An antibody Fv against an O-methyltransferase dimerisation domain protein

The starting design is an antibody Fv modelled against the plant O-methyltransferase dimerisation domain-containing protein of Bacteroidales bacterium Barb6XT. Every structure and every effect on binding described here comes from computation, not experiment.

Target: MFTEYWKYLTVNAACRLGLFDALKIPMTAKELGGQLNLNERNLTILLKALCSIDFLKYDDSKFSLNEKSTLLTENNPESLKYACMNWAGEH

Starting design: VH: QVQLVQSGAEVKKPGSSVKVSCRASGGNFSYSIISWVRQAPGQGLEWMGGILPIFDSVHYAQKFQGRVTITADASTSTAYMELSSLRSEDTAVYYCARRDLVVYDSGSPTPNYKYYWGQGTLVTVSS VL: AIRMTQSPSSVSASVGDRVTITCRASQSIYDYLAWYQQKPGKAPKLLIYSASTLQSGVPSRFSGSGSGTDFTLTISSLQPEDFATYYCQQTFLNPKTFGPGTKVDIK

Binder residues carry H: or L: for the heavy or light chain, and target residues have no prefix. Numbering is sequential along each chain, not by an antibody scheme.

Both chains converge on target residues G34 to N39, where a helix runs into a loop. CDR-H2 hydrogen-bonds to the loop and CDR-L3 to the helix end. CDR-L1 covers K24, I25 and M27, while CDR-H3 reaches across to E74 and Y82.

Trial 1 makes the swaps H:G50L and H:L101V. The glycine backbone hydrogen-bonds to N37, and the leucine rests against L17 and L36. Is this variant a stronger binder than the starting design? No, it is predicted to be far weaker. No reliable bound arrangement emerges, perhaps because a leucine at H:50 crowds N37.

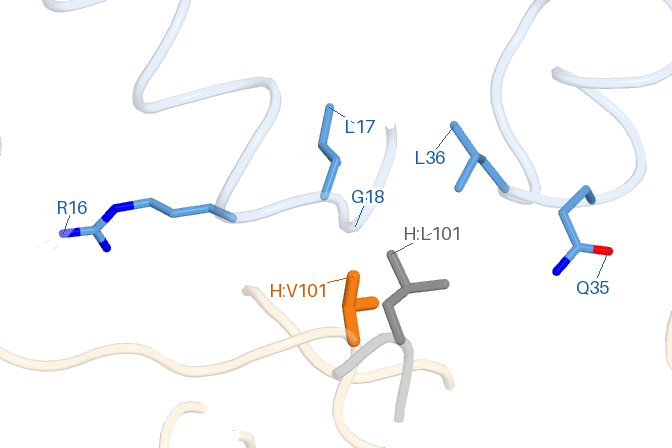
H:L101V near L17 and L36, with the old side chain gray, the new one orange and target residues blue. Only one of the repeated predictions is pictured each time, with dashes for its possible hydrogen bonds; the description keeps to bonds found in a majority of the models.

Trial 2 combines H:Y31S, H:S57A and H:Y104T. H:Y31 lies against R16 and L17, H:S57 hydrogen-bonds with N37 and N39, and H:Y104 grazes M85. Would dropping this variant mean missing a better binder? No, predicted binding declines sharply. Its placement is uncertain, but losing the ring over L17 and the serine hydroxyl could both hurt.

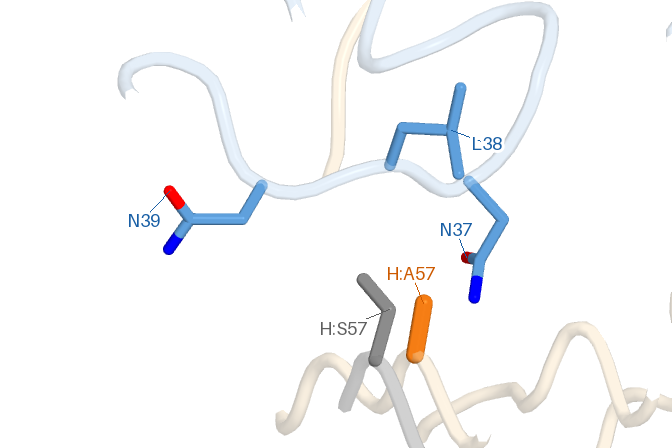
H:S57A beside N37, L38 and N39.

Trial 3 pairs H:P53A, at a site without lasting target contact, with H:L101P, at the leucine on L17 and L36. Is this an improvement or a regression? A predicted regression. The new proline only brushes R16, L17 and K81, while H:P109 leaves Y82 and H:P111 leaves E74. Proline's restricted backbone may reshape CDR-H3.

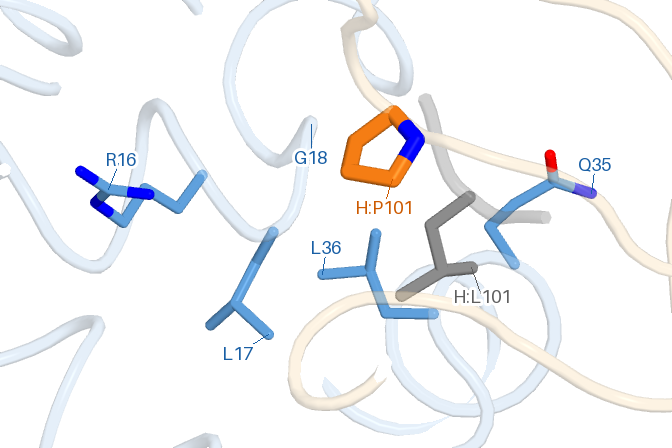
H:L101P near R16, L17 and L36.

Trial 4 makes H:L52F and L:F92L. The leucine touches L38, while the phenylalanine covers M27 and E31 and bonds to Q35 through its backbone. Is the variant a poorer binder than the running best? Yes, far poorer in the prediction. It has no dependable docking, so contacts cannot show which swap is responsible.

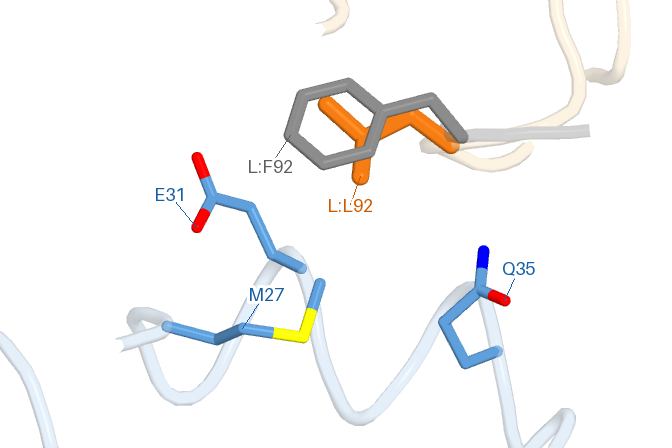
L:F92L beside M27, E31 and Q35.

Trial 5 applies H:S57T to the serine bonded to N37 and N39, and L:Y32N to the tyrosine spanning K24, I25, M27 and Q35. Does it bind more strongly than the running best? No, computed binding is much weaker. The complex is poorly defined. Asparagine probably cannot cover the ring's broad footprint, and threonine's extra methyl may crowd the target loop.

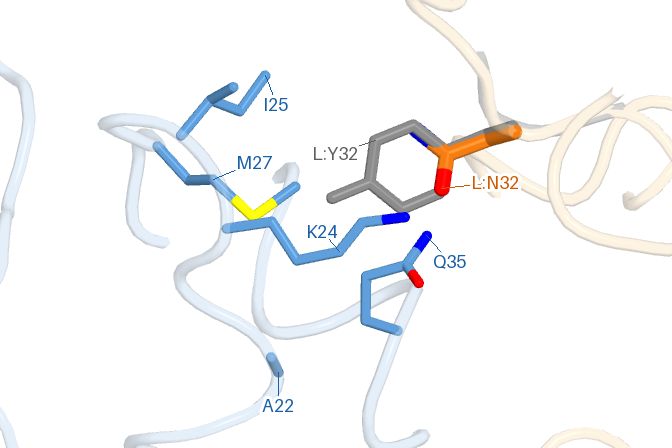
L:Y32N laid onto the earlier design's pose, near K24, I25, M27 and Q35.

Trial 6 brings H:V102N, H:P111T and L:N94Y. The valine skims C15 to G18 and K81, the proline sits on D21 and E74, and the asparagine grazes G34 and N37. Would discarding it forfeit a better binder? No, modelled binding declines. H:N102 meets M85 and L:Y94 bonds to N37, but H:T111 holds nothing steadily, and H:G50 and H:H59 lose their bonds to the target loop. Those losses seem to outweigh the gains.

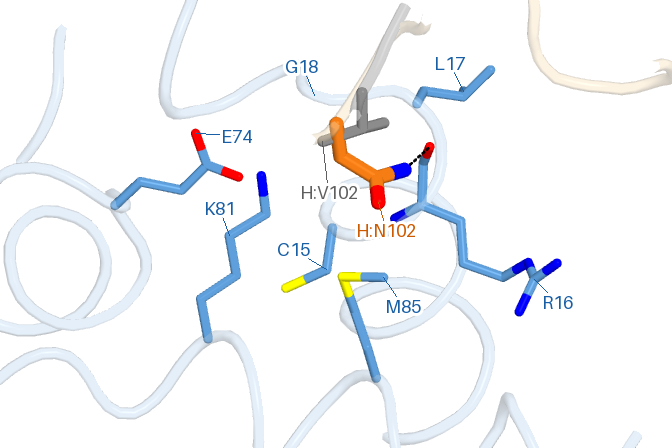
H:V102N near L17, K81 and M85.

Trial 7 makes H:F55D and H:Y104R. The phenylalanine leans on L17 and L38, and the tyrosine just reaches M85. For binding, is this an improvement or a regression? A predicted improvement, and both swaps pass into the running best. H:D55 keeps L38 and hydrogen-bonds to the N39 backbone, while H:R104 and H:V103 meet E74. H:S57 settles against N39 but loses its bond to the N37 backbone. A carboxylate suits a backbone NH, and arginine suits an acidic neighbour, so either swap could be helping.

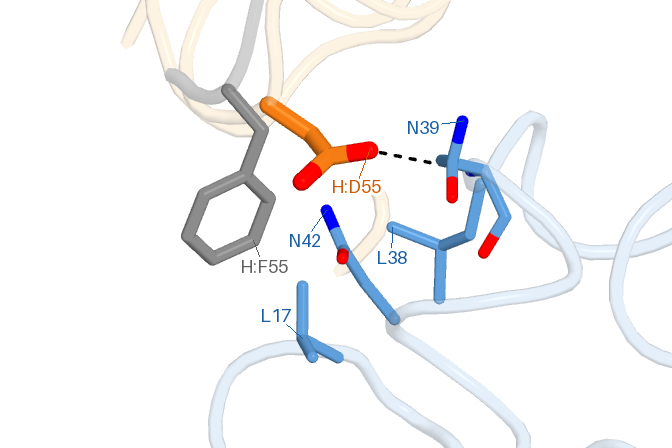
H:F55D beside L17, L38, N39 and N42.

Trial 8 tries L:D31E and L:F92K. The aspartate forms a salt bridge with K24, and the phenylalanine contacts M27, E31 and Q35. Does this variant bind more poorly? Yes, by a wide predicted margin. No trustworthy arrangement is found. The longer acid may misplace the salt bridge, or lysine may be a poor substitute for a flat ring.

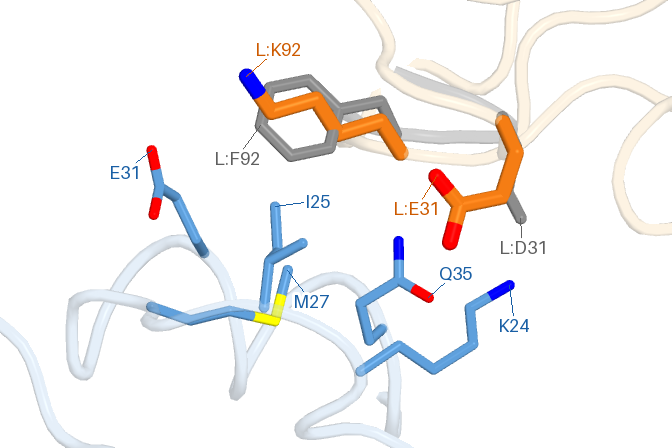
L:F92K and L:D31E laid onto the earlier design's pose, near K24, M27 and E31.

Trial 9 pairs L:S50G with L:N94D. The serine hydrogen-bonds to K24, and the asparagine lightly touches G34. Is this a stronger binder than the running best? No, it is predicted to be equivalent, and neither swap is kept. The serine's bond disappears and L:D94 still grazes G34, suggesting that this bond to K24 is dispensable.

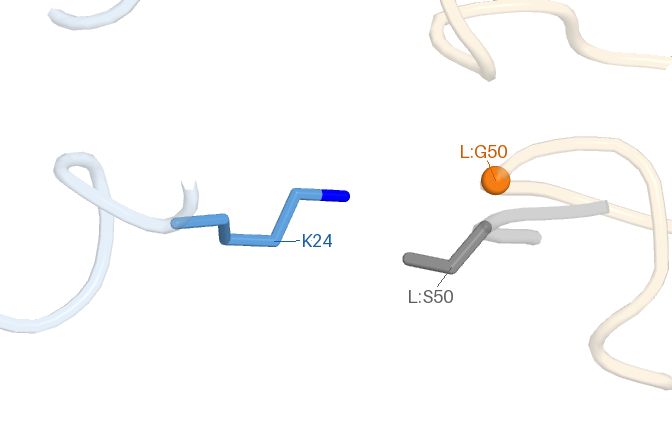
L:S50G beside K24.

Trial 10 combines H:S106M, H:G107E and L:N94S. The serine hydrogen-bonds to Y82, the glycine brushes Y82, and the asparagine brushes G34. Would leaving it out mean missing a better binder? No, predicted binding falls steeply. Methionine touches Y82 without the bond, and glutamate finds no partner. L:S94 bonds to G34 and L:K96 moves its bond from G34 to Q35, while H:R99 and L:F92 lose theirs to Q35. Disturbing that network may be costly.

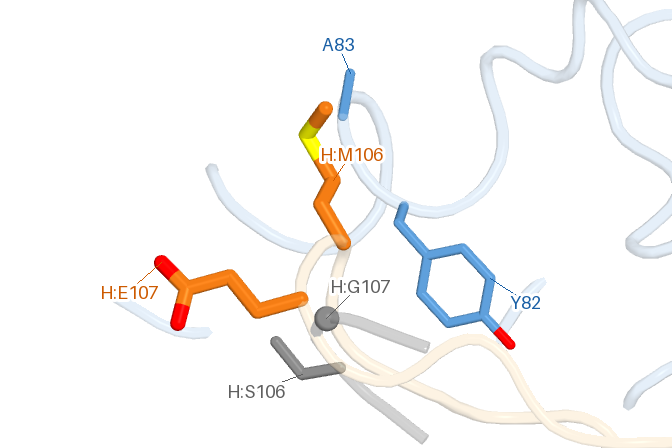
H:S106M and H:G107E near Y82 and A83, with the old binder laid onto the new pose.

Trial 11 makes H:I33G and L:T91V. The isoleucine presses against L36 and N37, and the threonine backbone bonds to Q35. Is this a step forward or back? A large step back in the calculation. The Fv cannot be placed reliably. Valine retains the backbone groups, so the gap left by glycine is a plausible cause, though neither swap is tested alone.

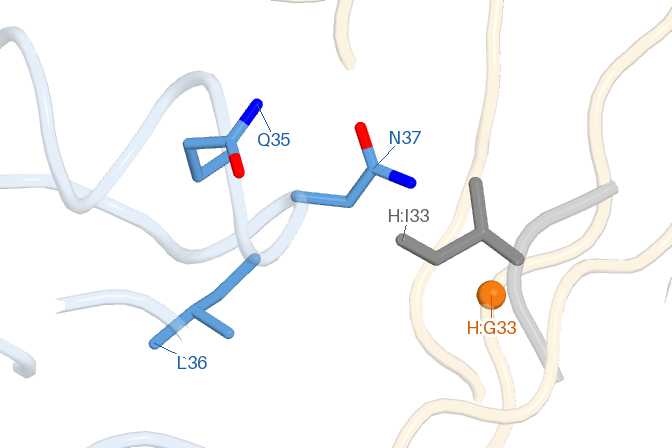
H:I33G beside Q35, L36 and N37.

Trial 12 brings H:L52R, H:L101I and L:L93Y. In the running best, H:L52 touches N37 and L38, H:L101 touches L17, and L:L93 touches E31. Is this variant a poorer binder? No, it is predicted to be a better one, and all three swaps carry forward. H:R52 lies along L17 and N37 and hydrogen-bonds to the backbones of L17 and L36. H:I101 makes only glancing contacts, L:Y93 has no steady one, and H:R104 gains a bond to the T73 backbone. Arginine's reach to backbone carbonyls is a likely explanation, though its share is not isolated.

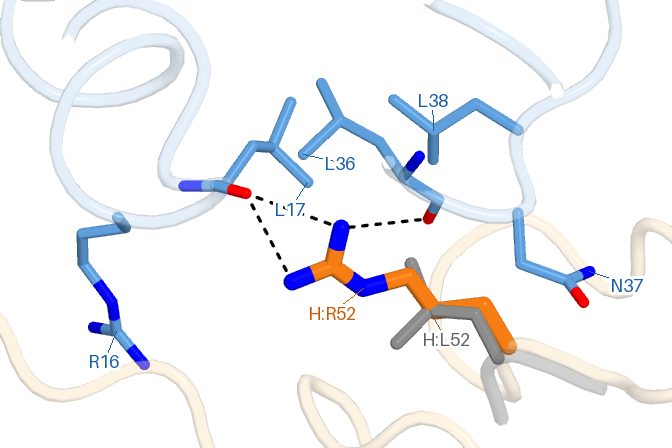
H:L52R among L17, L36, N37 and L38.

Trial 13 applies L:Y32K, L:S50T and L:F92L. The tyrosine covers K24, M27 and Q35, the serine bonds to K24, and the phenylalanine now contacts I25, E31 and Q35. Is it stronger than the running best? No, it is expected to bind far more weakly. The Fv shifts, and neither L:K32 nor L:T50 holds K24. L:L92 keeps a backbone bond to Q35, but H:H59, H:R99 and H:R104 lose hydrogen bonds. Repulsion between the new lysine and K24 may contribute.

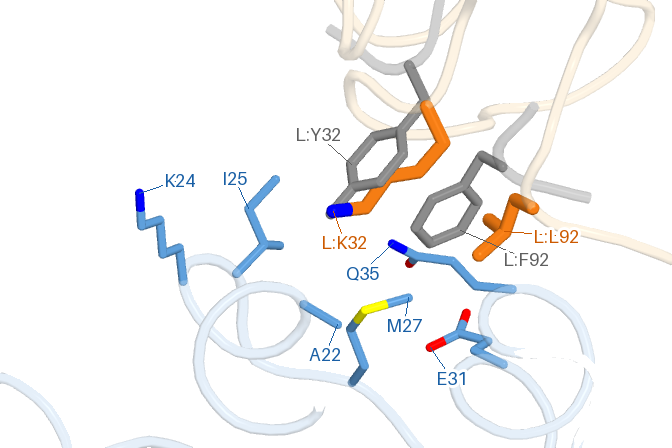
L:Y32K and L:F92L near K24, M27, E31 and Q35.

Trial 14 combines H:R52F, H:Y113E and L:F92Y. The arginine bridges L17 and L36, the tyrosine grazes D21, and the phenylalanine meets I25, E31 and Q35. Would setting it aside lose a better binder? No, computed binding drops greatly. The docking is unresolved, but phenylalanine cannot make arginine's hydrogen bonds, and glutamate may repel D21.

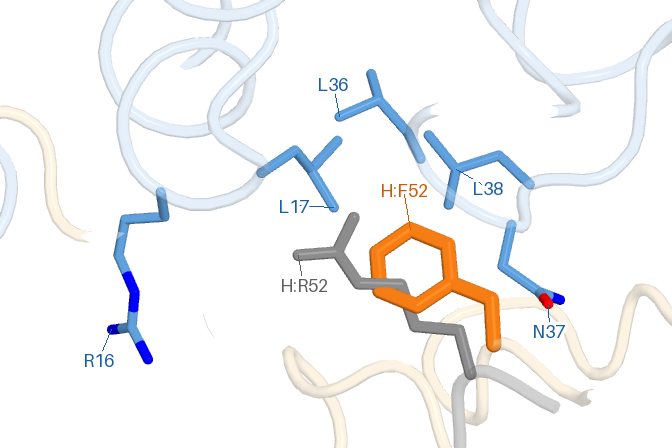
H:R52F laid onto the earlier design's pose, near L17, L36 and N37.

Trial 15 makes H:T110S and H:N112K, at CDR-H3 positions with no persistent target contact in the running best. Is it an improvement or a regression? Neither; predicted binding is on par, and the swaps are not kept. H:S110 stays clear, H:K112 just reaches E74, and H:R104 loses its T73 bond, which may therefore matter little.

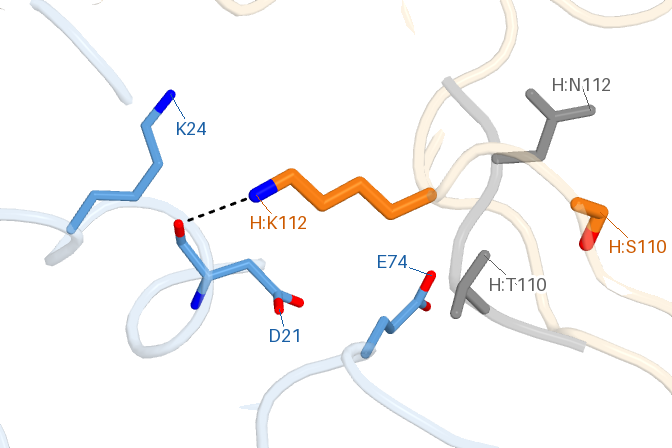
H:N112K and H:T110S near D21, K24 and E74.

Trial 16 tries H:R52Y, H:R104F and L:F92M. H:R52 bonds to L17 and L36, H:R104 bonds to T73 and rests on P77, and L:F92 meets I25, E31 and Q35. Is the variant a poorer binder than the running best? Yes, much poorer as modelled. No convincing complex forms. The rings probably cannot reproduce the arginines' backbone bonds, though methionine may share the blame.

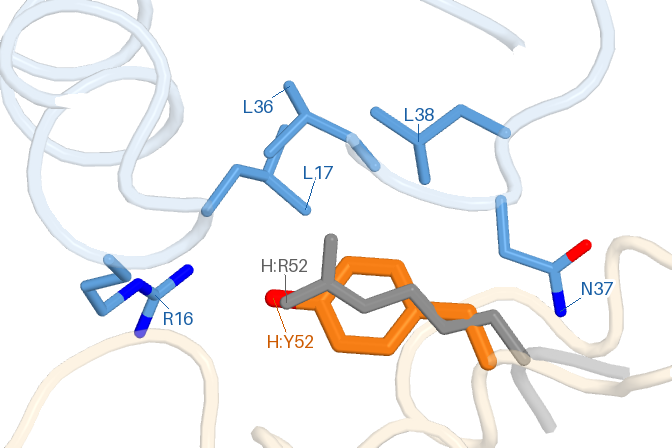
H:R52Y near L17, L36 and N37.

The overall best comes from trial 12 and carries H:L52R, H:F55D, H:L101I, H:Y104R and L:L93Y. It is predicted to bind far better than the start, with moderate confidence in the modelled interface.

Final design: VH: QVQLVQSGAEVKKPGSSVKVSCRASGGNFSYSIISWVRQAPGQGLEWMGGIRPIDDSVHYAQKFQGRVTITADASTSTAYMELSSLRSEDTAVYYCARRDIVVRDSGSPTPNYKYYWGQGTLVTVSS VL: AIRMTQSPSSVSASVGDRVTITCRASQSIYDYLAWYQQKPGKAPKLLIYSASTLQSGVPSRFSGSGSGTDFTLTISSLQPEDFATYYCQQTFYNPKTFGPGTKVDIK

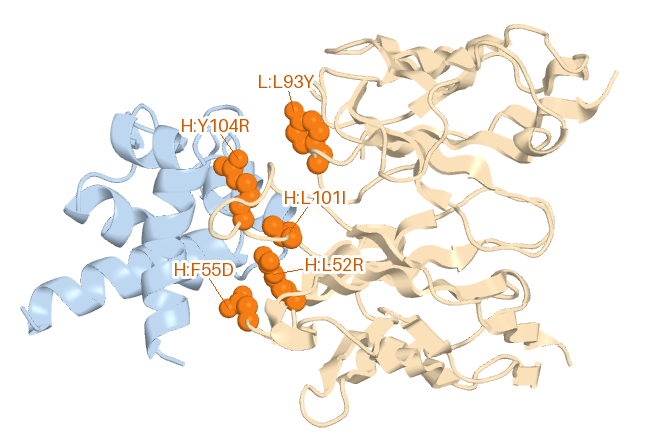
The final complex, with the target pale blue, the binder pale orange and side chains that differ from the start as orange spheres.

What does this target want from a binder? The predictions favor polar side chains that reach its backbone: arginine at H:52 for L17 and L36, and aspartate at H:55 for N39, with a further bond to N42. Arginine at H:104, near T73 and P77, accompanies them, though each arrives with other swaps. They also favor keeping the hydrogen bonds along G34 to N39 from H:G50, H:S57, H:H59, H:R99, L:T91, L:F92 and L:K96. Around these sit a hydrophobic H:I33, aromatic rings at H:31, L:32 and L:92, and an aspartate at L:31 facing K24.

The predictions disfavor variants with a ring at H:52, bulk at H:50, glycine at H:33, proline at H:101, or any tested replacement for L:Y32 or L:F92. These warnings come from combined swaps, and every ring at H:52 coincides with a change at L:92. By contrast, the swaps tried at H:110 and H:112, and glycine at L:50, appear to be tolerated without improving predicted binding.